Binding the strand edge of a TonB family protein

The binder covers an exposed strand edge and the neighboring, largely hydrophobic loops of a TonB family protein from Undibacterium. It is a 64-residue minibinder whose first strand pairs with that edge through backbone hydrogen bonds. All structures and binding effects here are computed, and none is measured.

Target sequence: MRIARVTSSLIIITQFFFAPIAAADDESGEPTPVVKFEFPMDMKAICKLPEYPAAAVRRGIEGDTKLKLHIDEHGKIAAFDLLQSAGWKILDMSIMNHLSGCQLLPPGHYAPQSKIFVLHWQYDHGYSSRAELDLASCKKSASLRIAENKDIANDIVVGVMVSSGGKVVDAIIQWGSGDEVLDKESLRIARSCEFFPAEYQGKRVAKAESLRFIGQND

Starting binder, the first working design: KKKYKRIHIIIEDENGNSIEIYIDVYEDHIEVLLKLPGGKYVYIKSDDEEKVFEVVNEILKLVK

Predicted structure:
């Protein structure tokens, strides 16, 4: 059992406003109801802030989970559609389990509605280097090439786990092309690649990286 | 330059109005940035995670 210790706290709250001007005016003189975004959450009592899974942190796993939240007549989250996977089950399941049954809107009576929920899982090791791709090490493909920094498009994004020895020890589709053959080809290429391993404080470390793929004729 | 974990949440309604929540968890404190409609934002930094959550919740209640 962990006992949370409360220390003397300084909360620094900085508000930066553009000077909002309510320029809209109606001719009737009656105040027009302001349509507000209804997103009052009691994140402490009902929807706690989500936590980064410890297993994902240990492996440097990142990604983007996109959900469509189905909100019931009482303002609770009743169901999900997984619109985009982070590519890692631990990330997607973590947020869906966290939000399940969460009171998203104030208690009340609502028409059925939905909201788009996007969660970006980001881990910044601070001072670790990136694992650097040795592009020449990757197998060639007639259909795909690895996008370089100058390329502004990508058809496929592959997440790779790069070992401390610079080997790809796992690869997943983070963003697919919609073509299973191309997606499988991207995984084959990614698994063949070697990297100069990431370093933290002079030691080689495993690190997750992303490879972007585009068509050979793009 | 400290290590952190970030969770970035975007919630959109059908009209494209959105709020964003950045939650940066450090070993010794938490930082939260709320981006609200109208280009407003609120930044909170504290070593008291429970208090930060209380403040965030109170601010979100005002976004109506």
């Amino acid at each position: 059992m962990r006992i949370a210790r409360v220390t003397s706290s300084l909360i620094i709250i900085t508000q930066f406003f553009f000077a909002p001007i309510a320029a809209a005016d109606d001719e009737s003189g009656e105040p027009t109801p302001v349509v507000k975004f209804e997103f009052p959450m009691d994140m402490k009592a009902i929807c706690k802030l989500p936590e980064y899974p410890a297993a994902a942190v240990r492996r440097g796993i990142e990604g983007d989970t996109k959900l469509k939240l189905h909100i019931d007549e009482h303002g609770k989250i009743a169901a999900f559609d997984l619109l985009q996977s982070a590519g890692w089950k631990i990330l997607d399941m973590s947020i869906m389990n966290h939000l399940s049954g969460c009171q998203l809107l104030p208690p009340g009576h609502y028409a059925p509605q939905s909201k788009i929920f996007v969660l970006h899982w980001q881990y910044d090791h601070g001072y670790s280097s990136r694992a650097e791709l040795d592009l020449a090490s990757c197998k060639k493909s007639a259909s795909l090439r690895i996008a370089e920094n100058k390329d502004i498009a990508n058809d496929i994004v592959v997440g790779v786990m790069v070992s401390s020895g610079g080997k790809v020890v796992d690869a997943i589709i983070q963003w697919g092309s919609g073509d299973e053959v191309l997606d499988k080809e991207s995984l084959r290429i990614a698994r063949s690649c070697e990297f100069f391993p990431a370093e933290y404080q002079g030691k080689r470390v495993a690190k997750a990286e992303s490879l972007r793929f585009i068509g050979q004729n793009d | 330059k400290k290590k952190y974990k970030r969770i970035h949440i975007i919630i959109e309604d059908e009209n494209g109005n959105s709020i964003e929540i950045y939650i940066d968890v450090y070993e010794d404190h938490i930082e939260v940035l709320l981006k609200l409609p109208g280009g407003k934002y609120v930044y909170i930094k504290s070593d008291d995670e429970e208090k930060v959550f209380e403040v965030v919740n109170e601010i979100l209640k005002l976004v109506k």

The binder's helix residue V63 grazes target F37 and F39. What is the predicted effect of V63A on binding? None. The binder shifts, with A63 and L36 settling against target F37 and K40 against target V35, which may offset the smaller side chain. The mutation is not kept.

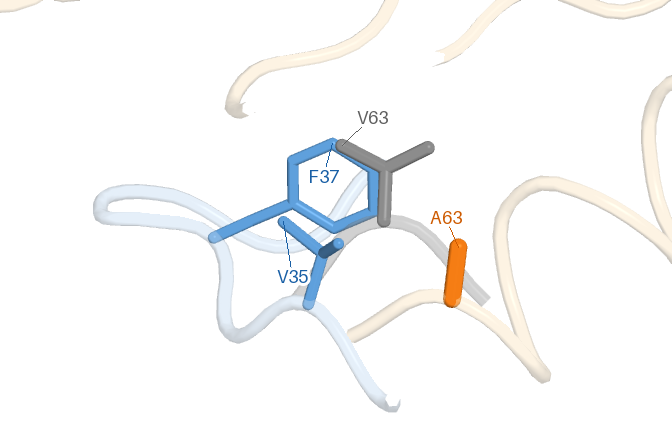
V63A beside target V35 and F37, with the old side chain gray, the new one orange and target residues blue. The close-ups each come from a single predicted structure, whose polar contacts are dashed; some don't hold up in repeat predictions, and the text doesn't count them.

On the binder's first strand, E12 pairs its backbone with target I116. Would E12F tighten or loosen the grip? Likely neither, by prediction. Phenylalanine keeps the pairing and leans on I116, apparently to little benefit, so E12 stays.

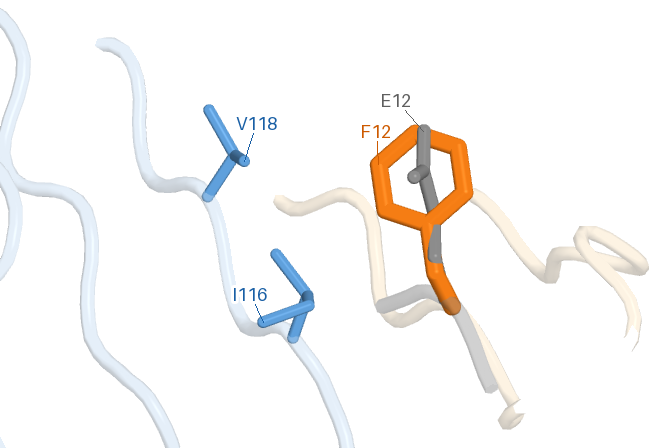
E12F with target I116 and V118, the old binder overlaid on the new pose.

Binder loop residue K3 lightly brushes target Y123 and D124. Would I regret ordering K3R? No, predicted binding improves. Arginine forms a salt bridge with D124. As the pose shifts, binder E14 gains a hydrogen bond to target S114, while packing on target Y123 and F39 is lost. The repositioning may matter as much as the bridge. K3R joins the working design.

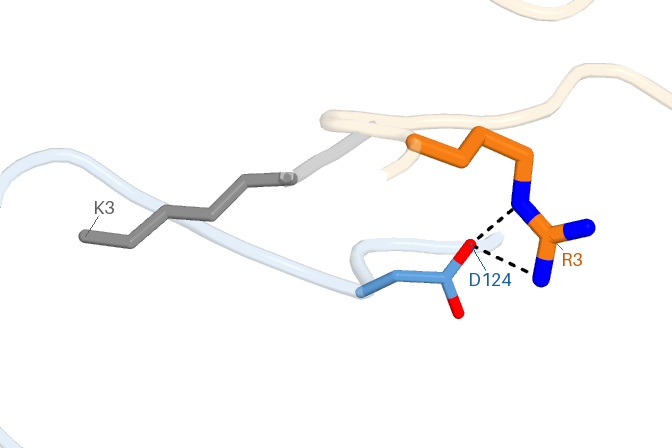
K3R with target D124, the old binder overlaid on the new pose.

Binder R6 pairs with and rests on target Q122, binder I11 lies against target K115 and F117, and binder K40 skims target F16. What verdict sums up the predicted effect of the strand mutations R6L, I11F and K40L together? Decline, and a large one. No reliable bound arrangement emerges, and this mutant alone cannot assign blame. All three are dropped.

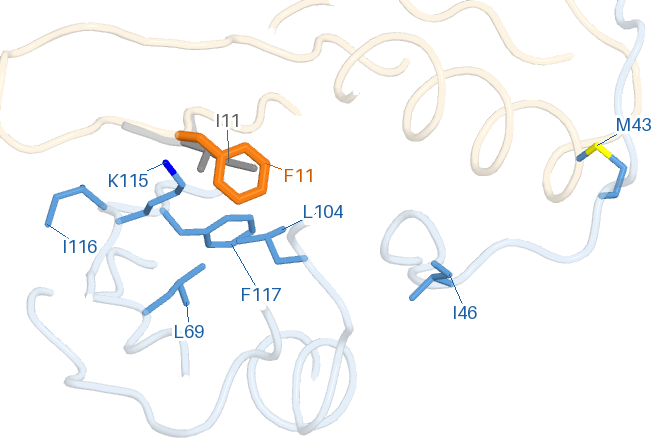
I11F amid target residues including K115, I116 and F117.

The binder's terminal K64 just reaches target F39. Would K64V strengthen or weaken the hold? Probably neither, in the model. Valine grazes target P106 instead, seemingly swapping one marginal contact for another, and is not adopted.

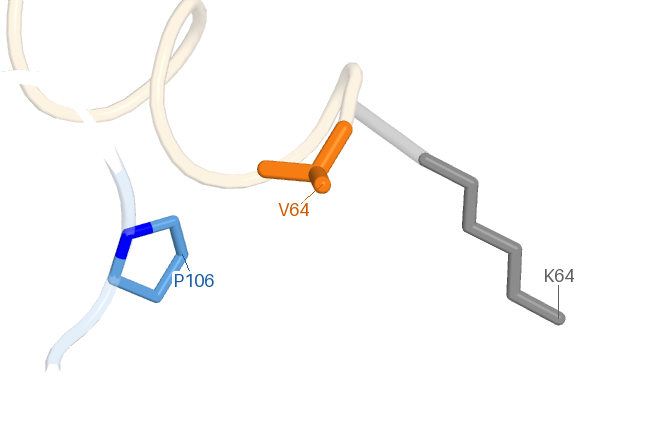
K64V with target P106, the old binder overlaid on the new pose.

Would I regret R6L alone, changing the binder residue that pairs with and lies against target Q122? Probably, as predicted binding gets far worse. The binder cannot be placed with confidence. Leucine could make the same backbone bonds, so the arginine side chain seems to matter, perhaps through its reach or charge. R6 stays.

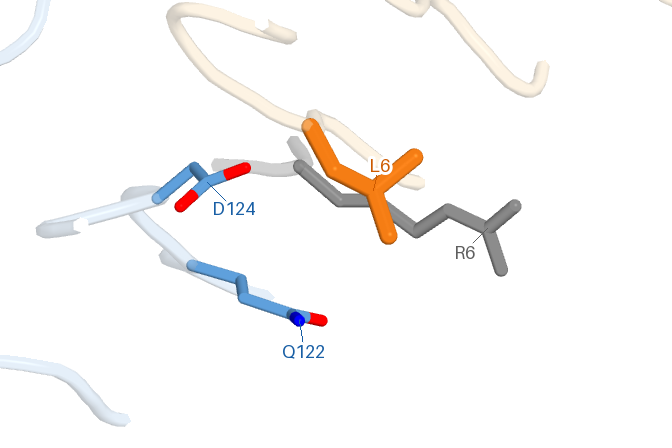
R6L with target Q122 and D124.

Next to R6 and its target partner Q122, binder I7 nestles among target P50, E51, Y52, L119 and W121. Binder V42, on the fourth strand, brushes target I13. What is predicted for R6K, I7V and V42A together? Decline, a steep one, with no dependable pose. Shortening I7 may underfill its pocket, or lysine may be a poor substitute for arginine, but the effects cannot be separated. None is kept.

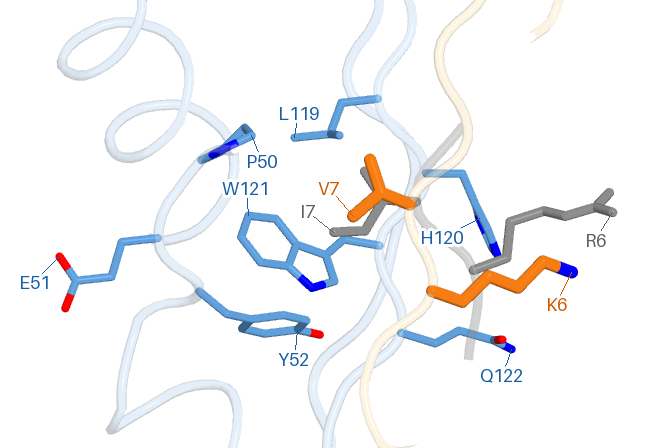
I7V and R6K with target residues including P50, Y52, W121 and Q122.

Would E12R, where the binder's backbone pairs with target I116, tighten or loosen the grip? Loosen it, by prediction. The pairing survives, but the binder shifts and its E14 loses the hydrogen bond to target S114. That loss may outweigh the renewed packing of binder I11 on target F39. The mutant is set aside.

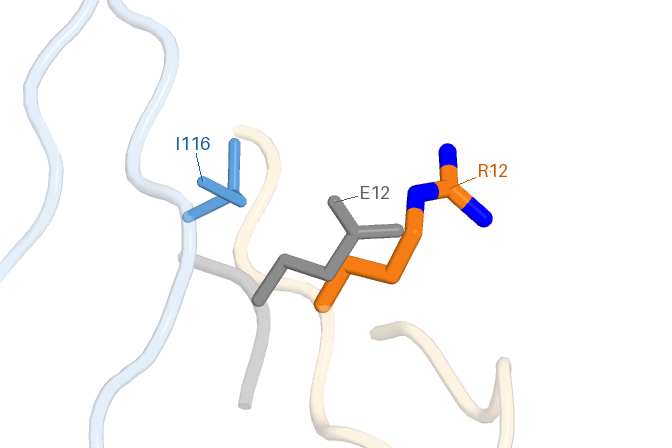
E12R with target I116.

Binder loop residue E27 has no lasting target contact. Is E27N an order I would regret? Probably, since computed binding worsens. Asparagine makes no steady contact either, and although the pose shifts, the contacts do not explain the result. E27 stays.

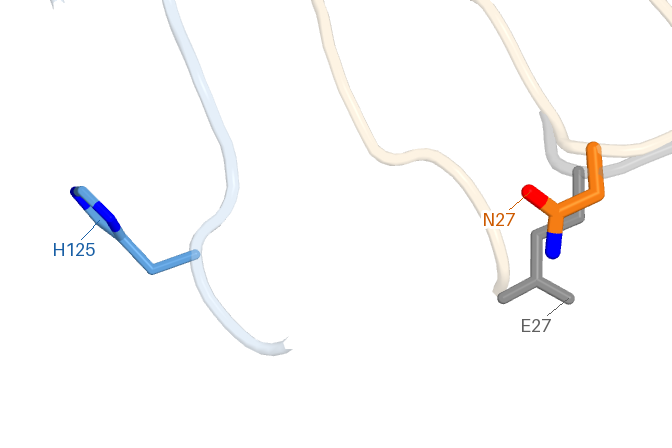
E27N with target H125.

Y41, on the binder's fourth strand, rests against target F16. What is the expected binding consequence of Y41E? None. Glutamate hardly reaches F16, suggesting that this aromatic contact contributes little. The working design is unchanged.

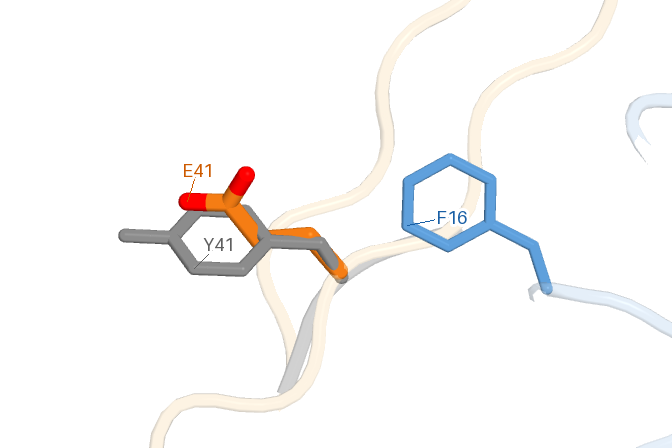
Y41E with target F16, the old binder overlaid on the new pose.

Binder I11 sits against target K115 and F117. Would I11F alone firm up or relax the hold? Relax it, in the model. The ring keeps F117 but loses K115, and new packing between binder I10 and target V118 does not compensate. The site probably suits a compact, branched side chain better, and I11 stays.

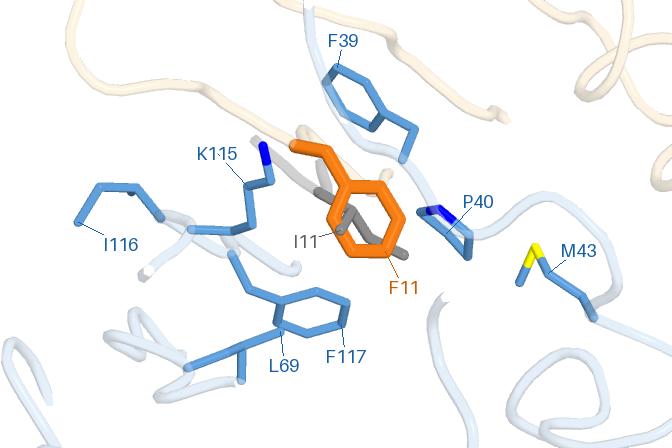
I11F with target residues including F39, K115 and F117.

Binder helix residue K51 has no steady target partner in the working design. Would I regret K51Y? Probably, for predicted binding falls sharply. No trustworthy pose remains, and the contacts offer no explanation. Lysine is retained.

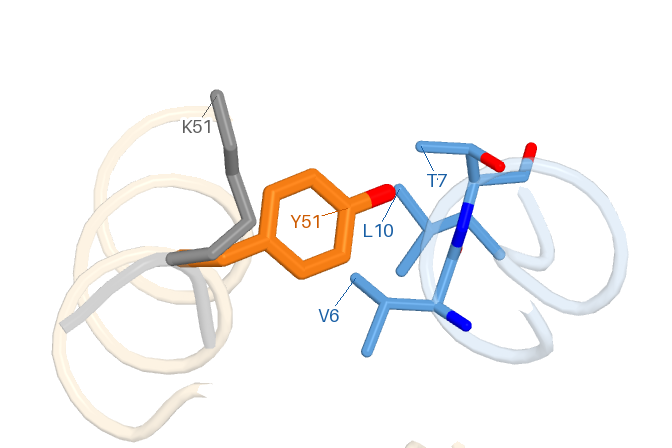
K51Y overlaid on the earlier design's pose, with target V6, T7 and L10.

D13, at the end of the binder's first strand, only grazes target K115. Which word describes the predicted effect of D13I? Decline, by a wide margin. The model finds no convincing placement. Aspartate often stabilizes turns, so it may be shaping the adjoining binder loop. It stays.

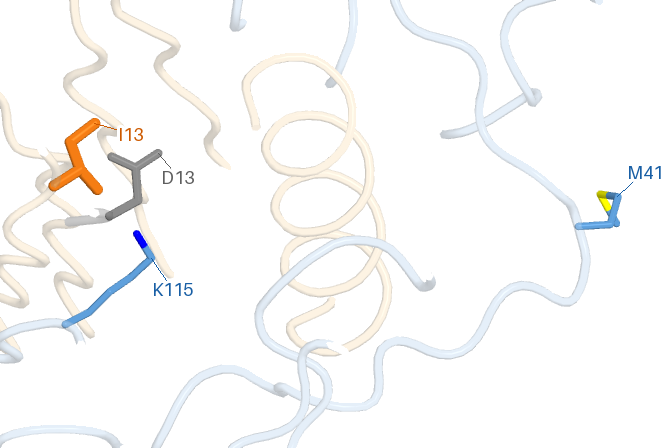
D13I with target M41 and K115.

Binder R3 forms a salt bridge with target D124. Would R3Y tighten or loosen the grip? Likely neither, as computed. Tyrosine merely brushes target Q122 and D124, which suggests that the bridge itself is dispensable. The working design keeps R3.

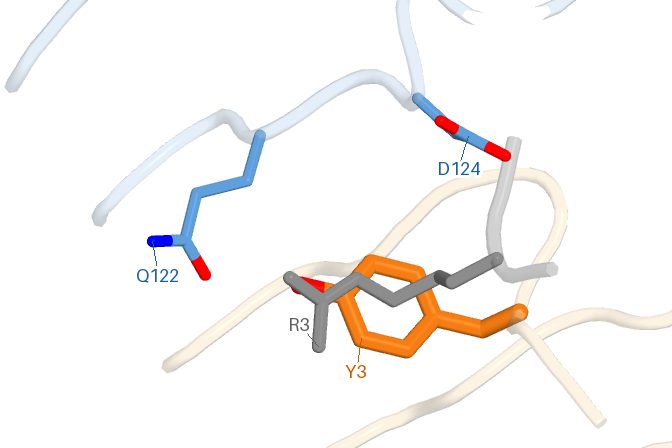
R3Y with target Q122 and D124.

Binder helix residue N57 skims the target loop from I46 to L49. Would I be sorry to order N57E? Probably, as binding is expected to weaken. Glutamate lies against target K44, and binder E14 loses its hydrogen bond to target S114. The new charge may draw the binder into a poorer position, so N57 stays.

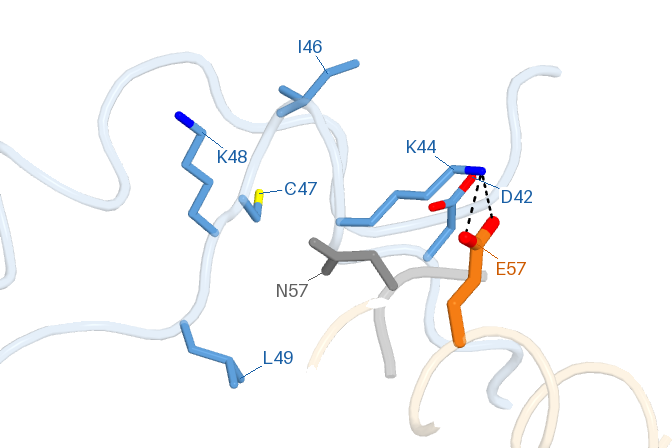
N57E with target residues including K44, I46 and L49.

Binder E12 pairs with target I116, binder K61 on the helix has no steady partner, and binder K64 grazes target F39. What is predicted for E12I, K61I and K64Q together? Improvement. I12 keeps the pairing and adds packing on target I116, I61 meets target I46, and Q64 meets target L105. Binder E14 and L62 also settle against target Q113 and F37, respectively. Replacing charges near hydrophobic surface plausibly helps, though no single mutation can be credited. All three enter the working design.

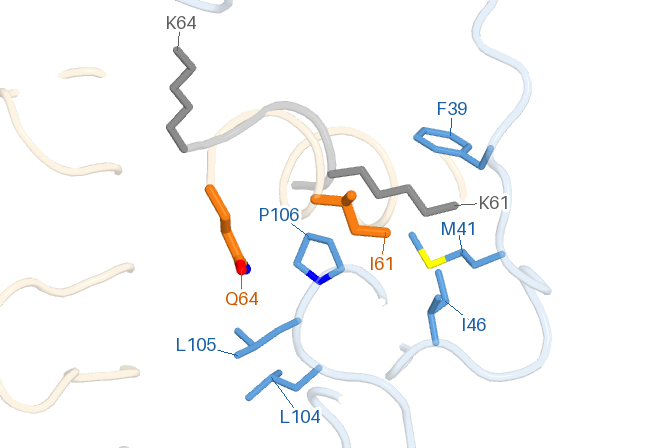
K61I and K64Q with target residues including I46 and L105, the old binder overlaid on the new pose.

Binder helix residue E49 sits near the like charge of target E51. Would E49V tighten or loosen the hold? Loosen it, by prediction. Valine removes the apparent repulsion but finds no steady partner, while binder Y41 comes to rest on target F16. These contacts do not explain the loss, though valine may suit the helix less well. E49 stays.

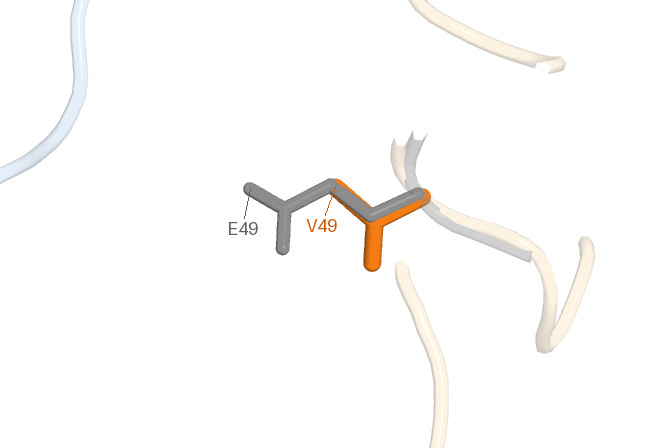
E49V, the old binder overlaid on the new pose, with no target residue close enough to draw.

I23, on the binder's second strand, leans on target L49. Would I regret ordering I23V? No, modelled binding improves. Valine still touches L49, and binder I61 gains target L105 and P106, while binder K5 loses target V57. The smaller side chain may let the helix settle more snugly. The mutation is kept.

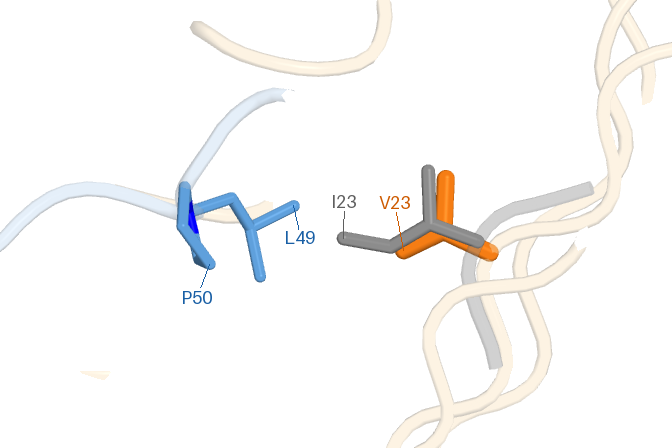
I23V with target L49 and P50.

The best design overall carries K3R, E12I, I23V, K61I and K64Q. It is predicted to bind far better than the start, with a confidently modelled interface.

Final binder: KKRYKRIHIIIIDENGNSIEIYVDVYEDHIEVLLKLPGGKYVYIKSDDEEKVFEVVNEILILVQ

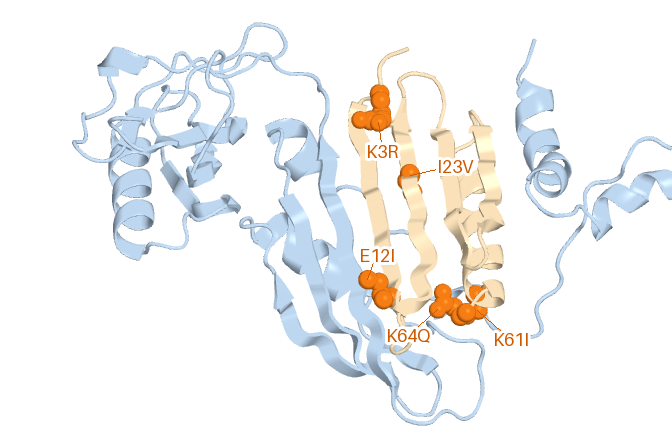
The whole final complex, with the target pale blue, the binder pale orange and side chains that differ from the start as orange spheres.

What does this target want from a binder? The predictions favor a paired strand, with the backbones of binder positions 4, 6, 8, 10 and 12 bonded to target D124, Q122, H120, V118 and I116. Between them, binder isoleucines 7, 9 and 11 cover the surface around target P50, F117, L119 and W121. Arginine is favored at binder position 6, arginine or tyrosine serves at 3, and binder E14 supplies hydrogen bonds to target S114.

Beside the strand, the predictions favor aliphatic side chains. Binder I21, V23, V56 and L60 join F53 around target L49, binder I61 covers target M41, L105 and P106, and binder L62 meets target F37 and F39. On the binder, they argue against leucine at 6, phenylalanine at 11, arginine at 12 and glutamate at 57. They also favor keeping binder D13, E27, E49 and K51, charged residues that make little direct contact yet whose tested replacements all weaken predicted binding.